The target is a domain from a Par3/HAL N-terminal domain-containing protein of the Saprolegniaceae, and the binder is a nanobody.

Target sequence: MAPREDNLKIMVLSRPALAVHVLEKVIVVSCGTGSQRIQWLGHVGIARYDETRLQGWLQLGQPVKITTSAGTLLNASDVICEVLHDKEHVYVEPSRRP

Starting nanobody: QVQLQESGGGSVQPGGSLTLSCAASGYTSSIKYMGWFRQAPGKENEGVAAIDTSRGTTTYADSVKGRFTISRDNAKDTVYLRMNSLKPEDTAIYYCASLTEYPDEGYITTYWGQGTQVTVSS

Predicted structure:
């Protein structure tokens, strides 16, 4: 028996690009194979909140909560390609507000 | 992992100067940013200054621009915060932090030092 569904999903989603909402901004993040964790996505969104990526880290801190457009809370340790699809929207709550 | 050790805190009069140091050890090649954060009594933690360890670019909170300077000694994995023209409002515990990426594990994390007290009073 060959594991076809899991392998096919991995191959189909090898290049997910996600719409990451941080406050009023939407940042498109390309995830390669999507093997990164959900918390990685939150940190990248926060870092890219401003154009320098350094000021976001200084002002907004760390991701506290990451949810889907349906309101589902994502686990920080989940793997992107296992829980999200290409072009999906996620919403990042930072630990600090400007 | 990464360990951060702050030093250089103390008491000064208004208008005085201090320099804080933060030595990083452990898995330091994965550090992307280093920076200083502070927490005053009854206030939330706020970012003060940060440096990109590869590009050397820096950024500052508006409240400290022109008075504080962050710099880095790459050979020693150490960042410094030179604080001039200190005000009572700068009184806080100052924390060093690093934003560190683990690409093989697909995650990012922040490491924090223990904090060092800076007190500015007449």
């Amino acid at each position: 028996m060959a594991p076809r569904e899991d392998n096919l999903k991995i191959m189909v989603l090898s290049r997910p690009a996600l719409a990451v909402h941080v406050l009023e901004k939407v940042i498109v993040v390309s995830c390669g194979t999507g093997s990164q964790r959900i918390q990685w996505l939150g940190h990248v969104g926060i870092a890219r909140y401003d154009e320098t990526r350094l000021q976001g880290w200084l002002q907004l801190g760390q991701p506290v909560k990451i949810t889907t457009s349906a309101g589902t809370l994502l686990n920080a340790s989940d793997v992107i390609c296992e829980v999200l699809h290409d072009k999906e929207h996620v919403y990042v709550e930072p630990s600090r507000r400007p | 992992q990464v360990q951060l050790q702050e030093s250089g805190g103390g008491s000064v009069q208004p208008g005085g100067s201090l320099t804080l140091s933060c030595a990083a050890s452990g898995y330091t090649s994965s550090i992307k940013y280093m920076g200083w954060f502070r927490q005053a009594p009854g206030k939330e933690n706020e970012g003060v200054a940060a440096i990109d360890t590869s590009r050397g670019t820096t950024t500052y909170a508006d409240s400290v621009k022109g008075r504080f300077t962050i710099s880095r000694d790459n050979a020693k994995d150490t960042v410094y915060l030179r604080m001039n023209s200190l005000k009572p409002e700068d009184t806080a515990i100052y924390y060093c932090a690093s934003l560190t990426e683990y690409p093989d594990e697909g995650y990012i994390t922040t490491y924090w030092g223990q904090g060092t007290q800076v007190t500015v009073s007449s």

Residues are numbered sequentially along each chain, without an antibody scheme. The site is mostly helical, including the target's Gln39, Trp40, His43, Leu54, Gln55 and Trp57, with loop residues such as Arg37 and Arg53 alongside. All structures and binding outcomes here are computed predictions, not assay results. Each variant changes the nanobody and is compared with the current lead, initially the starting design.

Problem: What does Tyr107Asn do in CDR3?

Solution: The variant is less likely to bind, by the model. Tyrosine packs against the target's Gln39, whereas asparagine only grazes target Trp40. Binder Ile108 also loses its backbone hydrogen bond to Gln39, so the ring may help seat the loop.

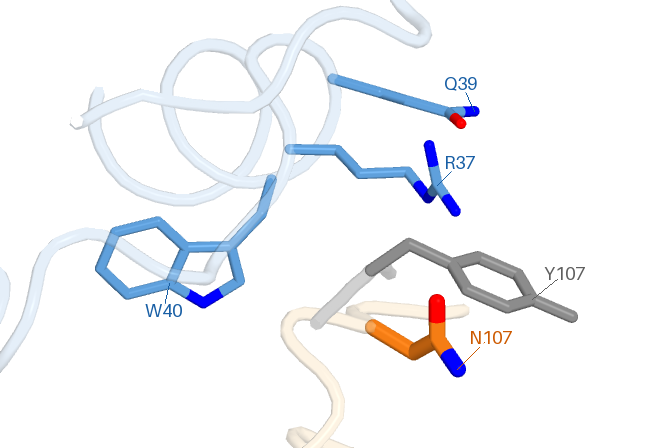
Tyr107Asn near target Arg37, Gln39 and Trp40, with the old side chain gray, the new one orange and the target's residues blue. These views use one predicted model apiece and draw its polar contacts as dashes; the text goes by what most predictions agree on, which may be fewer bonds.

Problem: How do Tyr33Asp and Gly35Arg fare together in CDR1?

Solution: Predicted binding becomes far less likely, with no reliable pose. Tyr33 lies against target Arg53, Leu54 and Trp57, and Gly35 skims Trp57. Charges may suit this largely nonpolar patch poorly, but either change could be responsible.

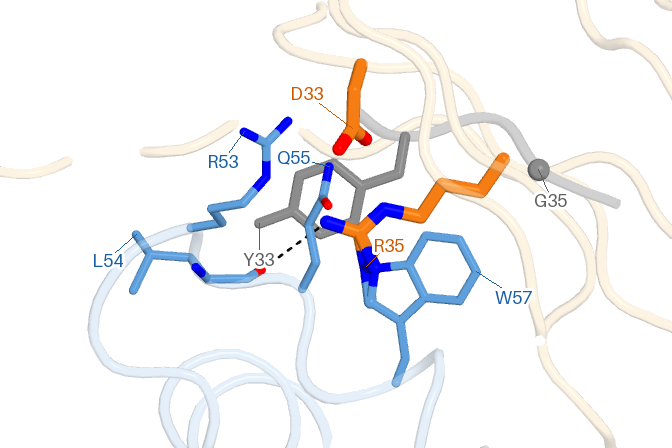
Tyr33Asp and Gly35Arg with target Arg53, Leu54, Gln55 and Trp57.

Problem: What follows from Ala50Leu in CDR2?

Solution: The model finds binding much less likely and cannot place the nanobody confidently. Alanine's methyl group already rests on target Trp57, so leucine probably lacks room.

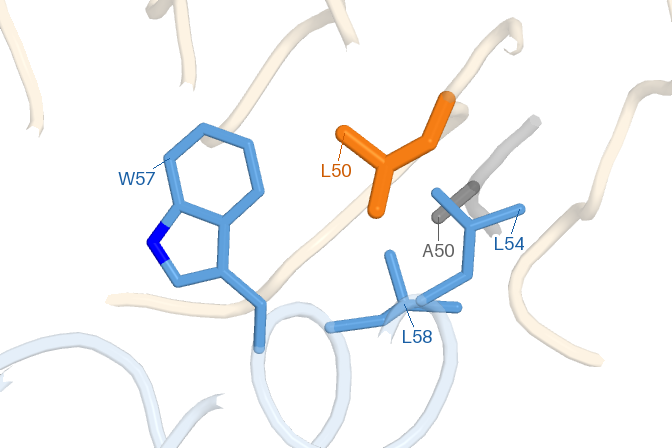
Ala50Leu beside target Leu54, Trp57 and Leu58.

Problem: And Asp52His, also in CDR2?

Solution: This variant is far less likely to bind, by the model, and its pose is uncertain. Aspartate only brushes target Leu54, so little contact is at stake; the ring's bulk may be the trouble.

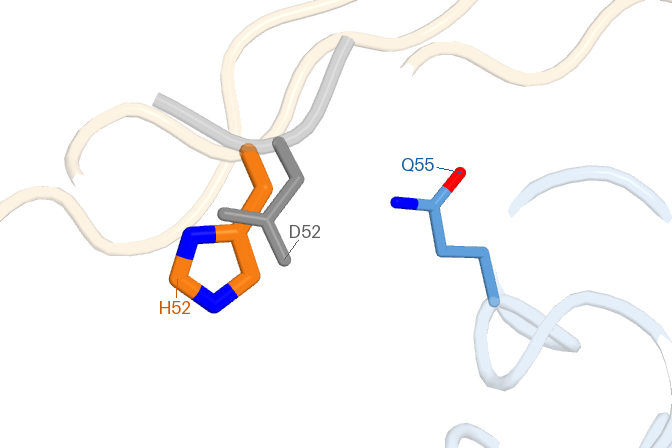
Asp52His near target Gln55.

Problem: What happens with Ile108Ser in CDR3?

Solution: The predicted chance of binding falls sharply, and no dependable pose emerges. Isoleucine packs against target Trp40 and His43 while its backbone hydrogen-bonds to Gln39. Small, polar serine presumably cannot cover those rings.

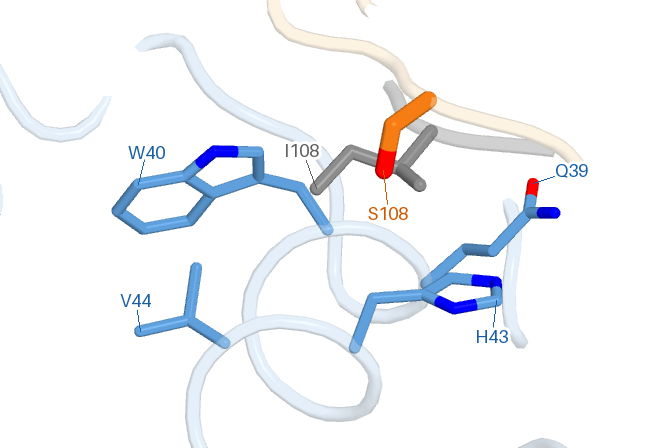
Ile108Ser with target Gln39, Trp40, His43 and Val44.

Problem: How does the CDR3 pair Tyr107Leu and Thr110Val perform?

Solution: By the model, it is much less likely to bind. Leu107 gives up tyrosine's packing on target Gln39 and merely grazes Arg37 and Trp40. Val110, like threonine, makes only glancing contacts. The lost packing is a plausible cause, though the changes are not separated.

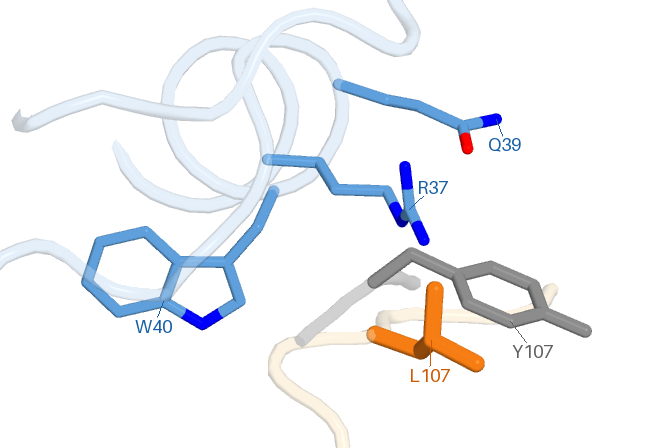
Tyr107Leu beside target Arg37, Gln39 and Trp40.

Problem: What about Gly35His with Tyr107Trp?

Solution: Binding is far less likely in the prediction, which yields no trustworthy pose. Both changes add bulk, one beside target Trp57 and the other at Gln39, and either might disturb the fit.

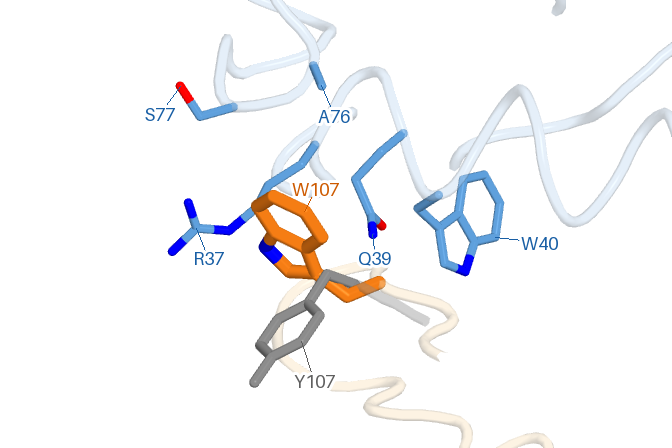
Tyr107Trp, laid onto the earlier design's pose, with target Arg37, Gln39 and Trp40.

Problem: What is the effect of Thr59Gln in CDR2?

Solution: The variant is about as likely to bind, by the model. Glutamine keeps threonine's packing on target Leu54 and Gln55 but drops the hydrogen bond to Gln55, which therefore seems dispensable. The starting design remains the current lead.

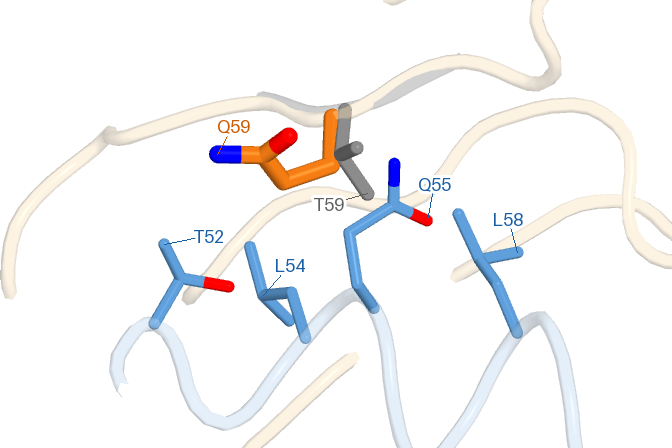
Thr59Gln with target Thr52, Leu54, Gln55 and Leu58.

Problem: Where does Ala50Tyr lead?

Solution: The model rates binding far less likely and settles on no firm pose. As with leucine, a larger side chain probably crowds target Trp57 where alanine fits.

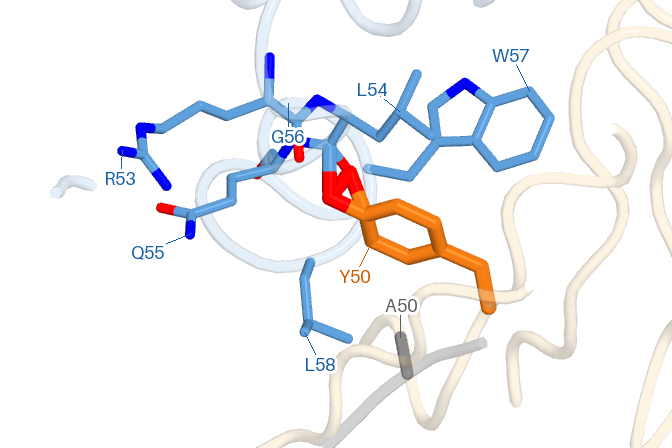
Ala50Tyr among target Leu54, Trp57 and Leu58.

Problem: What does Ile108Met bring?

Solution: This variant is more likely to bind, by the model, and becomes the current lead. Methionine keeps the backbone hydrogen bond to target Gln39 and the packing on Trp40 and His43. These unchanged contacts do not explain the gain, though a longer, flexible nonpolar chain may fit the helix better.

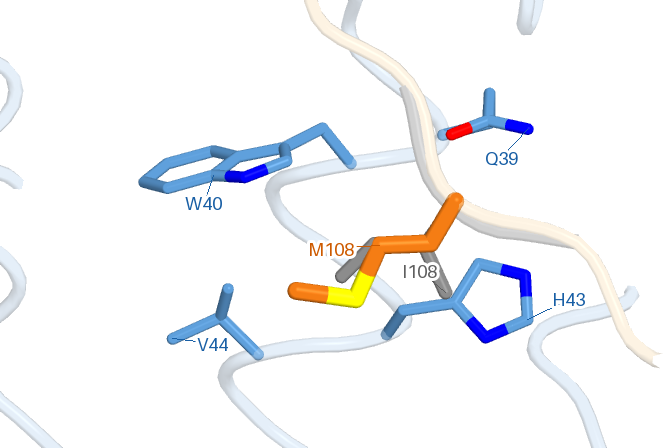
Ile108Met with target Gln39, Trp40, His43 and Val44.

Problem: How do Leu99Tyr and Gly106Ser fare in CDR3?

Solution: Together they make predicted binding much less likely. Tyr99 keeps leucine's contact with target Trp57, adding packing on Ala47 and a hydrogen bond to the His43 backbone. Ser106, however, rests on target Gln36 and loses glycine's backbone-to-backbone hydrogen bond with Arg37. Binder Glu101 also loses its bond to target Trp40, so the loop may have shifted.

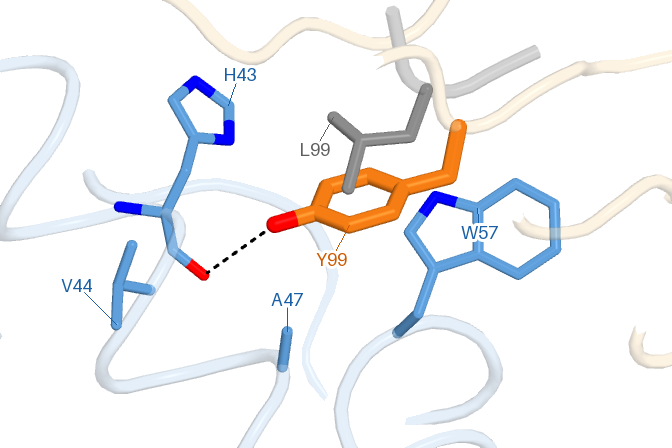
Leu99Tyr with target His43, Val44, Ala47 and Trp57.

Problem: What does Gly106Leu do alone?

Solution: The model again makes binding far less likely. The backbone bond to target Arg37 disappears, leaving only light touches around it. Glycine probably allows a close approach or backbone shape that side chains prevent.

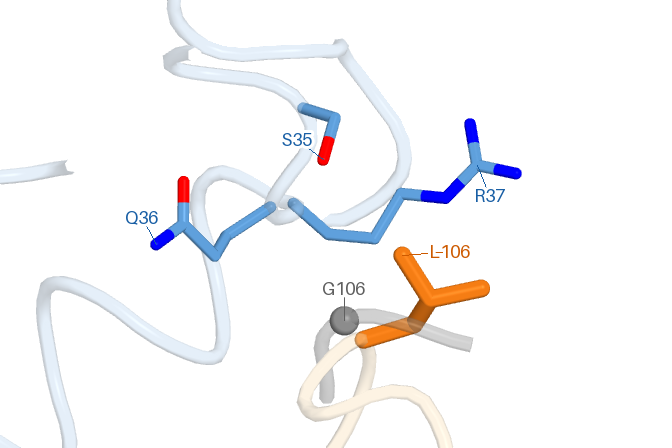
Gly106Leu near target Ser35, Gln36 and Arg37.

Problem: What comes of Tyr33Ile with Thr110Asn?

Solution: The pair is more likely to bind, by the model, and both changes enter the current lead. Tyr33 touches target Ala47, Leu54 and Trp57 and hydrogen-bonds to the Arg53 backbone; isoleucine packs only on Trp57. Asn110 trades threonine's hydrogen bond with target Gln62 for one with Trp57. A better fit around that tryptophan may explain the gain, but neither change can claim it alone.

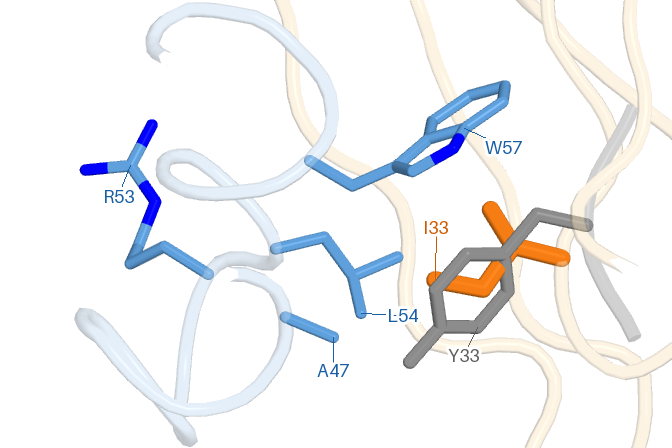
Tyr33Ile with target Ala47, Arg53, Leu54 and Trp57.

Problem: How does Asp52Ser turn out?

Solution: Binding becomes more likely in the model, making this the current lead. Aspartate by now packs on target Leu54, which serine only brushes, and binder Lys65 no longer sits near the like-charged target Arg53. Given histidine's result, a small, uncharged residue seems to suit the space beside this leucine.

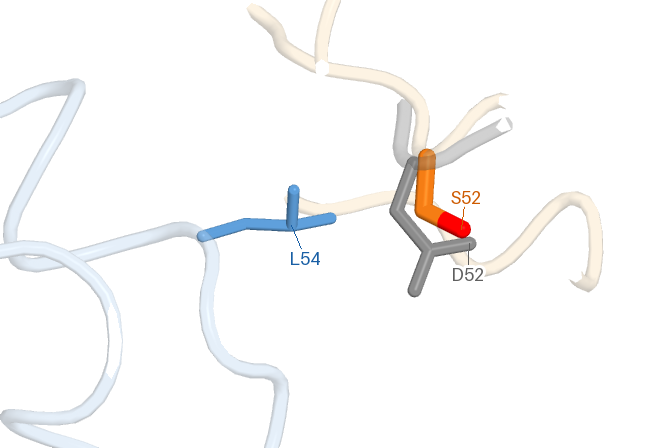
Asp52Ser beside target Leu54.

Problem: What about Ala97Ile with Met108Leu in CDR3?

Solution: The predicted likelihood of binding drops steeply, and the pose is unreliable. Ala97 packs on target Trp57, and Met108 here spans Trp40, His43 and Val44. Isoleucine may crowd the first spot, or branched leucine may misfit the second.

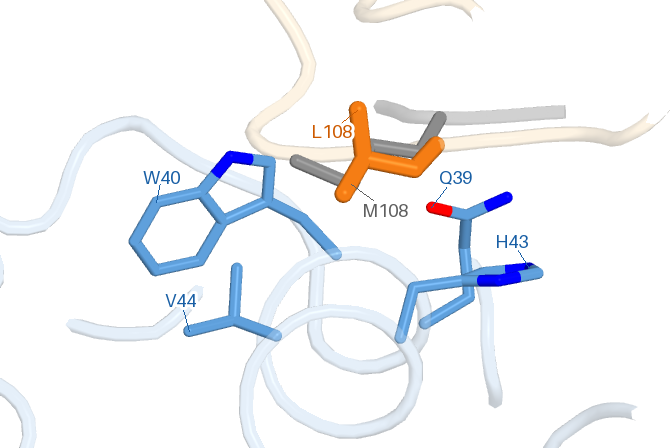
Met108Leu, laid onto the earlier design's pose, with target Gln39, Trp40, His43 and Val44.

Problem: What results from Gly35Pro with Gly106Tyr?

Solution: This variant is far less likely to bind, by the model, and has no confident placement. Proline could distort the backbone beside target Trp57, while tyrosine could block the backbone bond to Arg37.

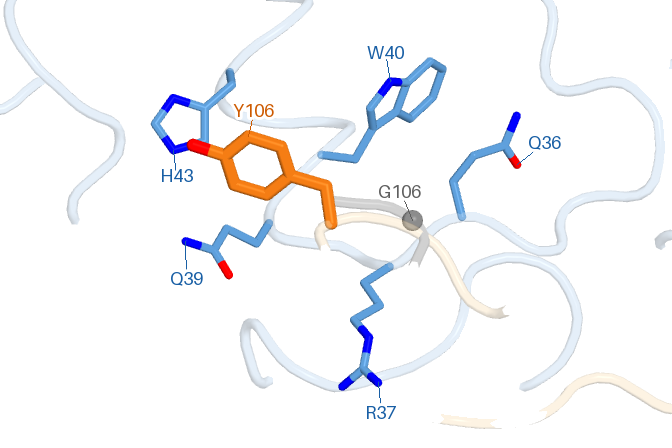
Gly106Tyr with target Gln36, Arg37, Gln39, Trp40 and His43.

Problem: What does Ser98Lys do in CDR3?

Solution: Modelled binding is much less likely, with no credible pose. Serine hardly touches target Trp57, so the long, charged lysine may instead upset the base of the loop.

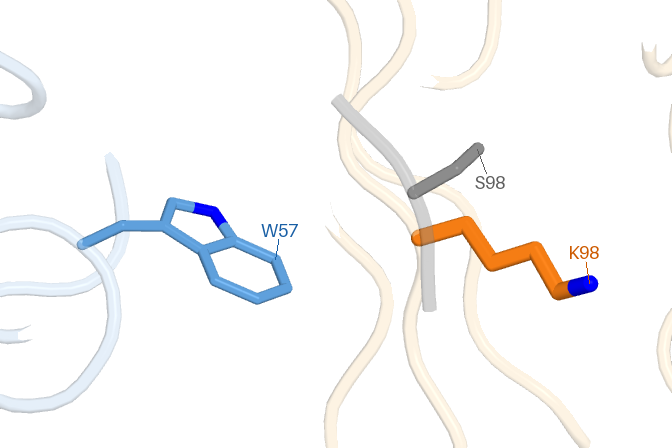
Ser98Lys near target Trp57.

Problem: And Ser98Gly?

Solution: It too is far less likely to bind, by the model. Glycine grazes target Trp57 just as serine does, so the contacts offer no explanation. Serine may support the loop's shape, which neither replacement preserves.

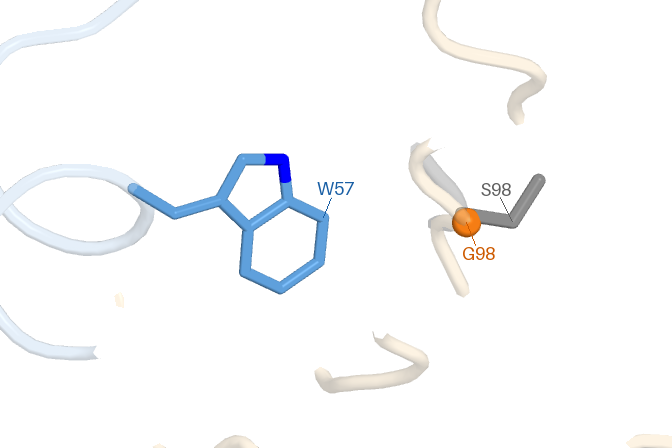
Ser98Gly near target Trp57.

Problem: What happens with Gly35Asn?

Solution: The model judges binding far less likely and finds no convincing pose. This lone change suggests that even a modest side chain is too much beside target Trp57, in keeping with the paired changes at this position.

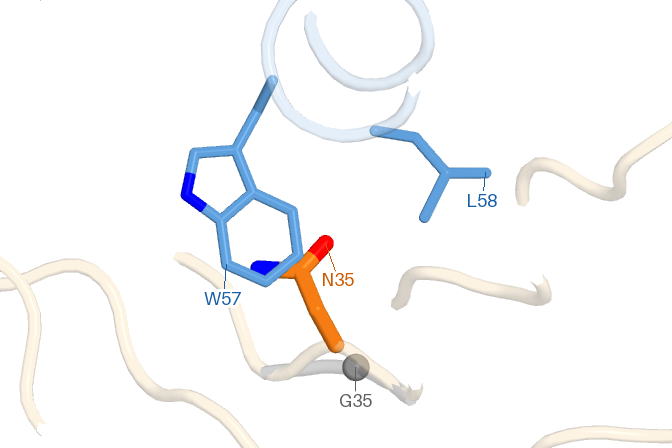
Gly35Asn, laid onto the earlier design's pose, with target Trp57 and Leu58.

The best design carries Tyr33Ile, Asp52Ser, Ile108Met and Thr110Asn. By the model, it is far more likely to bind than the starting design, and its interface is predicted with confidence.

Final nanobody: QVQLQESGGGSVQPGGSLTLSCAASGYTSSIKIMGWFRQAPGKENEGVAAISTSRGTTTYADSVKGRFTISRDNAKDTVYLRMNSLKPEDTAIYYCASLTEYPDEGYMTNYWGQGTQVTVSS

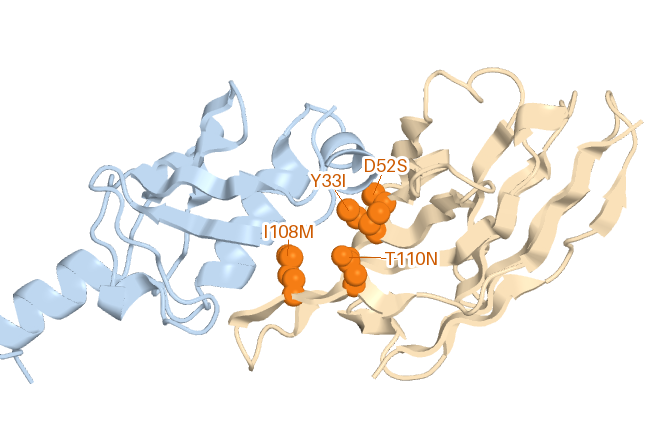
The final complex, with the target pale blue, the binder pale orange and side chains that differ from the start as orange spheres.

The predictions favor a close, mostly nonpolar enclosure for the target's Trp57, formed by binder Ile33, Phe37, Ala50, Ala97 and Leu99, with a hydrogen bond from Asn110. Nearby, they favor glycine at binder position 35, alanine at 50, and serine at 52 and 98. Position 59 accepts threonine or glutamine against target Leu54 and Gln55.

Along the target's other helix, they favor flexible, nonpolar Met108 over Trp40, His43 and Val44, Tyr107 against Gln39, and Gly106 for the backbone bond to Arg37. The changes to avoid, on these predictions, are added bulk around Trp57, a side chain at binder position 106, and small polar replacements at 107 or 108.